# Exploring a nanobody interface with an alpha/beta barrel protein

The target was a stress responsive alpha/beta barrel protein from Actinomycetes, and the binder was a 114-residue nanobody. All structures and binding effects described here were computed, not measured.

Target sequence: MVTHTLVFAFPADMTDEDRAEFFREGSALVLGTGFAETYRHWPHVPLTDAVGQVLAPVFTPSAMAQVECRDFAAMRRLFAHPSLAAFVGRWQSRFPYQAVSVNTGPAQPE

Starting nanobody: QVQLVESGGGLVQVGGSLRLSCVVSGSFDSFILMGWYRQAPGKRREMVADISSRGYTYYAGSVKGRFTISRDNAKKTSYLQMNNVKPEDTGVYYCRLLSVDDYWGQGTQVTVSS

In silico complex, binder last:
């Protein structure tokens, strides 16, 4: 199993209802391709006590998602899927969100 | 060439029932979600119910337990069964088909009267 992890920074005008729509559409798409085994997402829980504010963040995260695939070949097919490009395009047009991602799996060269 | 045609809207009494239908015509590769959205005067369009290609259903909190979404893949049709309707259910109901592209119907009016 290999994992694609995303951390999102959603714009302030993207409401909780808009974010729910984003993840509903995203999970239905990703799982519907057959190239992903699981899709999970979580809202960010800000910690606002003095310890939690020791470092200023580089950007303000909103949520995290994780996609598990059987292997990196399946993950590449997921990333090449036309519905994913269409999904990203539609949502970026409505809400110009930021995301960072990392791909992890067994430590072997491809 | 995908077209969505809603039917079944109209006047319904508080506490009554109504069934909306949406027939998809034309060709498309596959769908991600089929669903129903509504817009009341002076409000944003909101999701009422969605059903995924794998059969998972999603409902707005305000309609849970009263409305049921279903689909008939052979007829390329989605249904919204509206039970125990309330005045706040009044609005224009839009069918949606999300695939690679995002398709919307013209809307059908539902009016809940006392």
């Amino acid at each position: 199993m290999v994992t694609h992890t995303l951390v999102f920074a959603f714009p302030a005008d993207m409401t909780d209802e808009d974010r729910a729509e984003f993840f509903r559409e995203g999970s239905a798409l990703v799982l519907g391709t057959g190239f992903a085994e699981t899709y999970r997402h979580w809202p960010h829980v800000p910690l606002t006590d003095a310890v939690g504010q020791v470092l200023a963040p580089v950007f303000t995260p909103s949520a995290m998602a994780q996609v598990e695939c059987r292997d990196f070949a399946a993950m590449r097919r997921l990333f090449a899927h036309p519905s994913l490009a269409a999904f990203v395009g539609r949502w970026q047009s409505r809400f110009p969100y930021q995301a960072v991602s990392v791909n992890t799996g067994p430590a072997q060269p491809e | 060439q995908v077209q969505l045609v809603e039917s079944g809207g109209g006047l319904v009494q508080v506490g009554g029932s109504l069934r909306l239908s949406c027939v998809v015509s034309g060709s498309f590769d596959s769908f991600i979600l089929m669903g129903w959205y509504r817009q009341a005067p002076g409000k944003r369009r909101e999701m009422v119910a969605d059903i995924s290609s794998r059969g998972y259903t999603y409902y707005a909190g305000s309609v849970k337990g009263r409305f049921t979404i279903s689909r008939d893949n052979a007829k390329k049709t989605s249904y919204l069964q509206m039970n125990n309707v309330k005045p706040e259910d009044t609005g224009v109901y839009y069918c949606r088909l999300l695939s690679v592209d995002d398709y919307w119907g013209q809307g059908t009016q539902v009016t809940v009267s006392s």

Numbering runs sequentially along each chain, without an antibody scheme. In the starting model, all three binding loops (CDRs) met helices on the target. In CDR1, Ile32 lay against target Ala28 and Leu29, and Leu33 against target Glu25 and Ala28. CDR2's Asp50 formed a salt bridge with target Arg24, which also touched the nanobody's Tyr58 and framework Met47, while binder Arg54 reached target Leu31. In CDR3, Arg96 and Leu98 engaged target Glu25, and Val100 met target Ser83 and Arg90.

Each trial mutated the running best, initially this nanobody.

## Trial 1: I32V/Y58D/R96Y

Predicted binding under I32V/Y58D/R96Y was severely impaired, and no reliable pose emerged. The mutations shortened the side chain against target Ala28 and Leu29, removed the ring beside target Arg24, and took away the charge paired with target Glu25. Their separate costs could not be distinguished here.

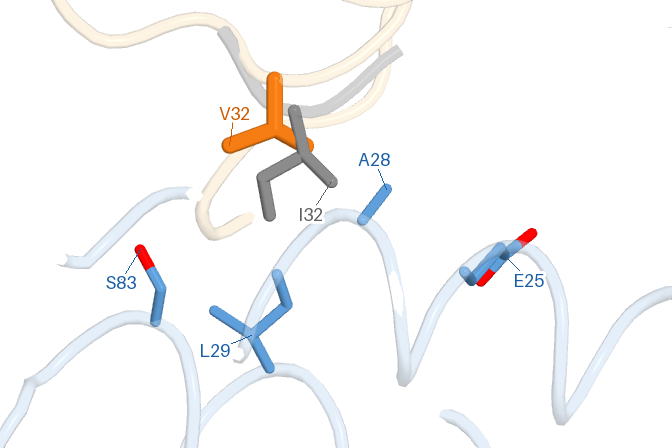
I32V laid onto the earlier pose, with the old side chain gray, the new one orange, and target Glu25, Ala28, Leu29 and Ser83 blue. Each close-up shows one of several predicted models, with close polar atoms joined by dashes; a bond that most other predictions lack is treated as absent in the text.

## Trial 2: S52T

Judged against the running best, S52T diminished predicted binding. Binder Ser52 had only grazed target Ala28, and the variant could not be placed with confidence. Threonine's extra methyl group may have been awkward to accommodate.

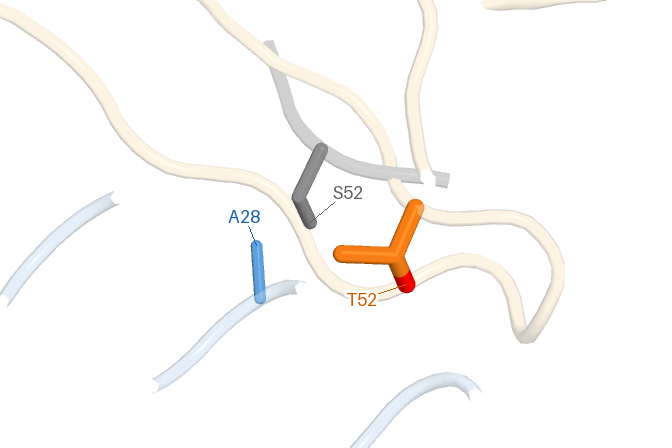
S52T beside target Ala28.

## Trial 3: L33I/D50L/Y58V

In silico, the affinity of L33I/D50L/Y58V declined sharply, and its pose was uncertain. Leucine could not replace binder Asp50's salt bridge to target Arg24, and valine offered that arginine less surface than tyrosine had. L33I also moved a side-chain branch near target Glu25 and Ala28. Any of these could have contributed.

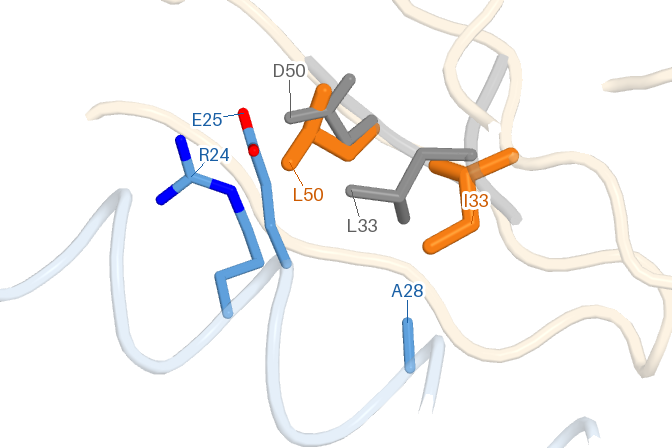
L33I and D50L laid onto the earlier pose, with target Arg24, Glu25 and Ala28.

## Trial 4: R54L

The R54L variant was a keeper, predicted to bind the target better. Binder Arg54 had rested against target Leu31 and hydrogen-bonded to its backbone. Leucine gave up that bond but covered both Leu31 and Gly32 on the target, so nonpolar packing may have repaid the loss. This became the running best.

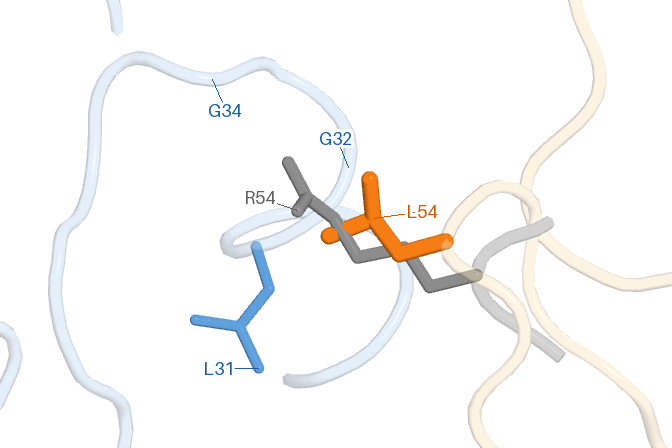
R54L with target Leu31, Gly32 and Gly34.

## Trial 5: S52D

Modelling S52D suggested much poorer binding. Serine's light touch on target Ala28 gave way to an unresolved pose. In this version of CDR2, a negative charge may have been hard to accommodate near a nonpolar side chain.

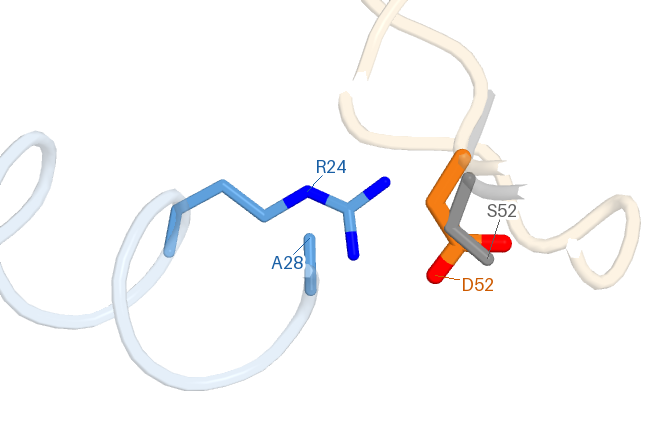
S52D with target Arg24 and Ala28.

## Trial 6: I32V

Computed binding under I32V alone was greatly impaired, leaving no dependable pose. Valine keeps isoleucine's branching but is one carbon smaller, which suggests that the nanobody needed the full reach of Ile32 to fit against target Ala28 and Leu29.

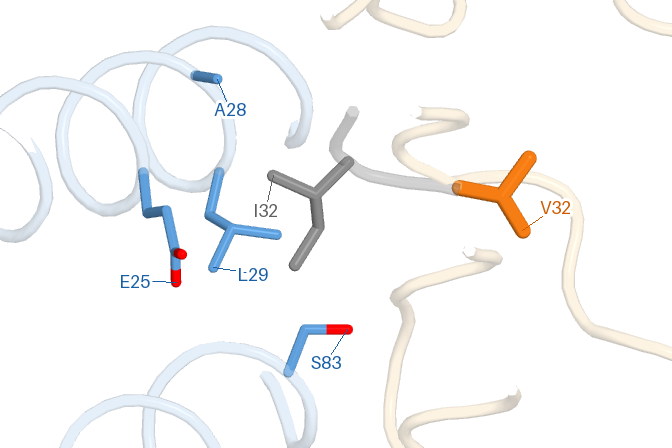
I32V with target Glu25, Ala28, Leu29 and Ser83.

## Trial 7: Y58R

Compared with the running best, Y58R conferred far weaker predicted binding. Binder Tyr58 had lain against target Arg24, and an aromatic ring suits arginine's flat, charged end. A second arginine could repel it instead, though the variant's placement was too uncertain to tell.

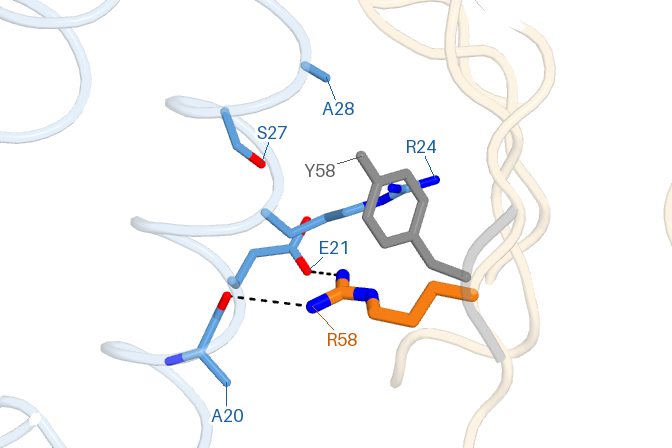
Y58R with target Ala20, Glu21, Arg24, Ser27 and Ala28.

## Trial 8: S99F

The S99F variant's modelled affinity fell far below that of the running best. Binder Ser99 had scarcely reached target Arg90, and phenylalanine produced no convincing complex. So faint a contact explains little, although the bulky ring may have disturbed CDR3.

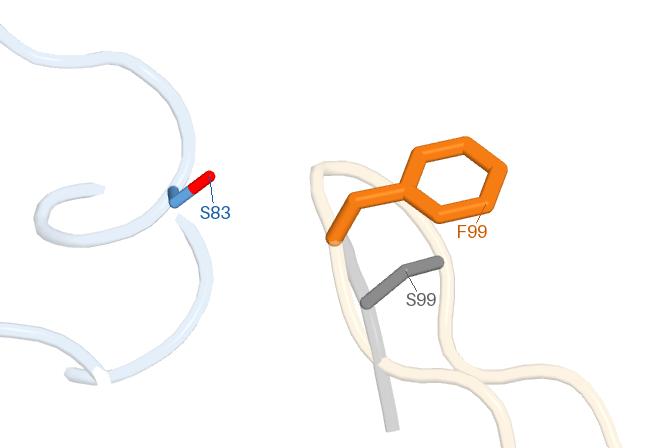
S99F with target Ser83.

## Trial 9: V100H

The V100H variant was one to drop, expected to bind much worse. Binder Val100 had nestled against target Ser83 while its backbone hydrogen-bonded to target Arg90. Histidine gave no settled pose, perhaps because its larger, polar ring could not fit with the backbone in place.

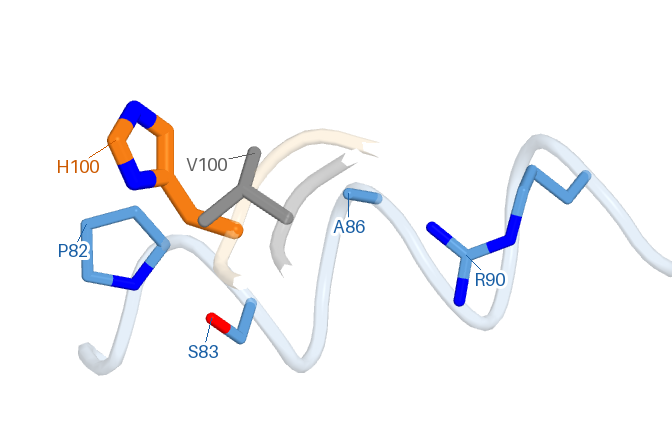
V100H with target Pro82, Ser83, Ala86 and Arg90.

## Trial 10: I51L/L54R/S99T

Predictions for I51L/L54R/S99T suggested better binding, and all three mutations were carried forward. The restored binder Arg54 regained its hydrogen bond to the backbone of target Leu31 and packed against both Leu31 and Gly32, combining the earlier arginine and leucine contacts.

Binder position 51 had no steady target contact before or after, and Thr99 only brushed target Arg90, as serine had. These two mutations may have adjusted the loops, but none of the three can be credited individually.

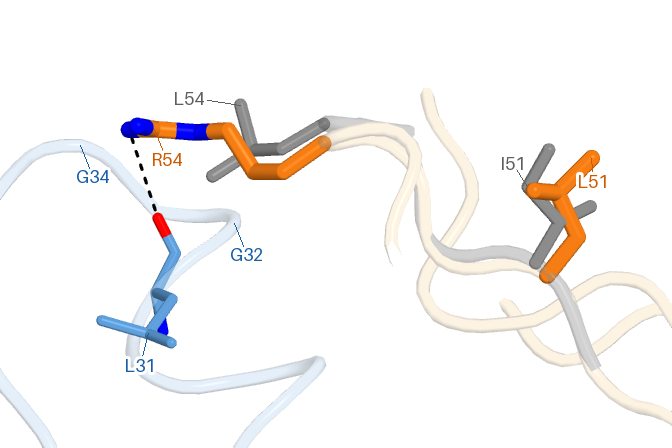
L54R and I51L with target Leu31, Gly32 and Gly34.

## Trial 11: I32L

Predicted binding under I32L was heavily impaired. Leucine kept the contact with target Leu29 but lost the one with Ala28. Since leucine matches isoleucine in size, and valine had also fared badly, this position apparently depended on shape as well as bulk.

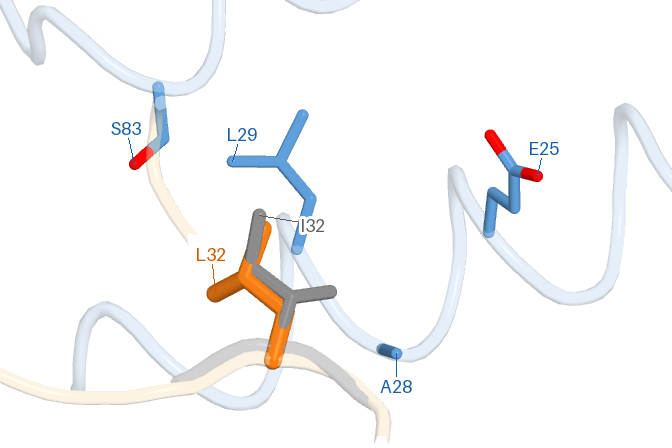
I32L with target Glu25, Ala28, Leu29 and Ser83.

## Trial 12: I32Q/R96H/V100D

Against the running best, I32Q/R96H/V100D greatly diminished computed binding and left the pose undefined. Polar side chains replaced the nonpolar ones that had met target Ala28, Leu29 and Ser83. Histidine, shorter and usually neutral, was also unlikely to sustain the salt bridge to target Glu25. The loss could not be assigned to one mutation.

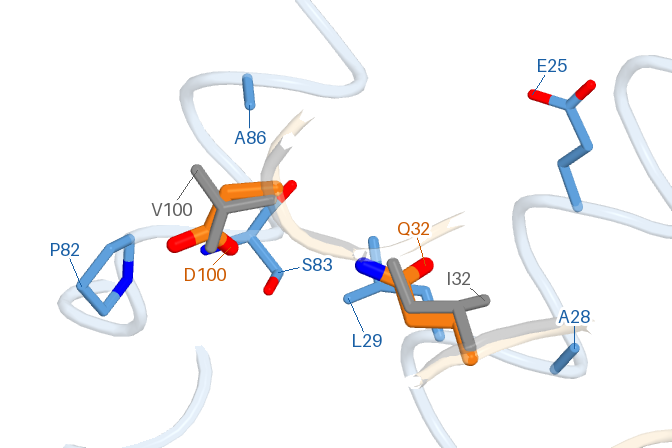
I32Q and V100D laid onto the earlier pose, with target Glu25, Ala28, Leu29, Pro82, Ser83 and Ala86.

## Trial 13: L33V/S52P/L98V

In silico, affinity declined steeply with L33V/S52P/L98V, and no trustworthy complex emerged. Binder Leu33 had touched target Arg24, Glu25 and Ala28, and binder Leu98 shared the Glu25 contact. The valines may have fallen short of that helix, or proline may have distorted CDR2 near target Ala28.

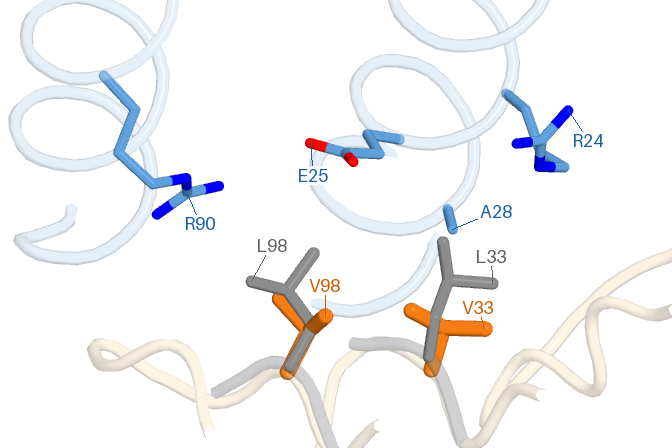
L33V and L98V laid onto the earlier pose, with target Arg24, Glu25, Ala28 and Arg90.

## Trial 14: S52V

The S52V variant was discarded, with far worse predicted binding. Valine packed against target Ala28, which serine had only skimmed, but binder Leu33 lost its contacts with target Arg24, Glu25 and Ala28. A local gain apparently came at a neighbour's expense. Threonine, which also branches close to the backbone, may have posed a similar problem.

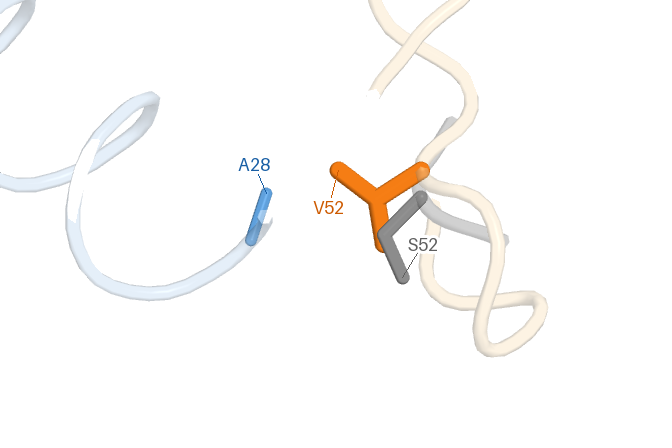
S52V beside target Ala28.

## Trial 15: R96Q

Modelling R96Q pointed to much poorer binding, without a clear pose. Binder Arg96 had formed a salt bridge with target Glu25 while sitting near the like charge of target Arg90. Neutral glutamine would remove both attraction and repulsion, so the salt bridge probably mattered more.

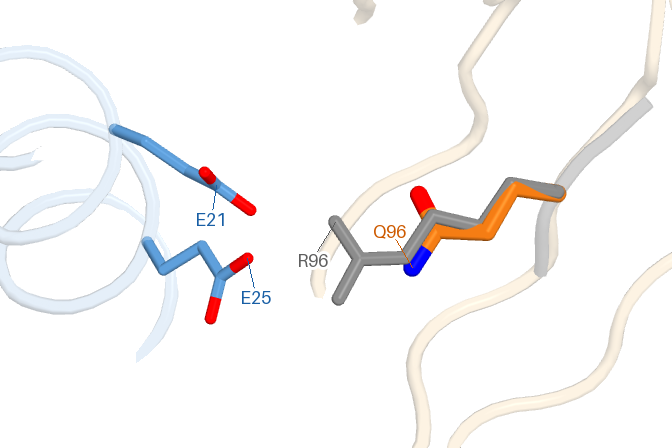
R96Q laid onto the earlier pose, with target Glu21 and Glu25.

## Trial 16: S52D

Predicted binding under S52D was improved this time, and the mutation was kept. Aspartate, like serine, only grazed target Ala28. Binder Leu33 and Asp50 stopped packing against target Arg24, though the Asp50 salt bridge survived, and binder Arg54 lost its hydrogen bond to target Leu31.

These contacts do not explain the gain. Since trial 5, however, the nanobody had acquired I51L/L54R/S99T. The restored Arg54 might have balanced the new negative charge in its loop, but no variant isolated that effect.

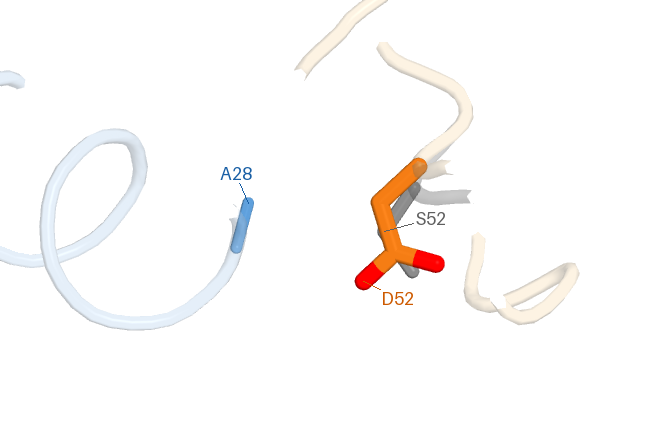
S52D beside target Ala28.

## What this target wants from a binder

The best design overall came from trial 16. It differed from the start by I51L/S52D/S99T and was predicted to bind far better, with a confidently modelled interface.

Final nanobody: QVQLVESGGGLVQVGGSLRLSCVVSGSFDSFILMGWYRQAPGKRREMVADLDSRGYTYYAGSVKGRFTISRDNAKKTSYLQMNNVKPEDTGVYYCRLLTVDDYWGQGTQVTVSS

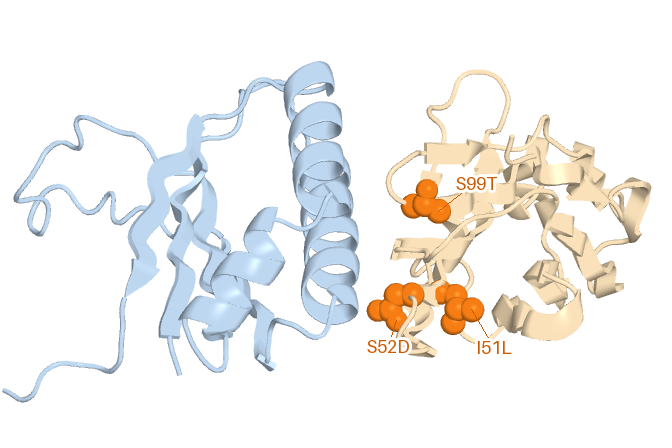
The final complex, with the target pale blue, the binder pale orange, and side chains that differ from the start as orange spheres.

The predictions favored complementary charges along the target's helix: binder Asp50 for target Arg24, flanked by binder Met47 and aromatic Tyr58, and binder Arg96 for target Glu25. In the final model, the nanobody's Tyr37 also hydrogen-bonded to target Arg24, and its Arg44 made a hydrogen bond to target Thr15 and a salt bridge with target Asp18. These framework residues were never varied.

They also favored closely fitted nonpolar side chains, most clearly binder Ile32 on target Ala28 and Leu29, and compact Val100 on target Pro82 and Ser83. Binder Leu33 and Leu98 packed around target Glu25, although they were mutated only in combinations. Either leucine or arginine at binder position 54 could cover target Leu31 and Gly32.

On the nanobody, the predictions argued against reshaping Ile32, neutralizing Arg96, or placing arginine at 58, rings at 99 or 100, or valine or threonine at 52. They favored aspartate at 52 only in the design carrying Leu51, Arg54 and Thr99, so that preference should not be assumed for other backgrounds.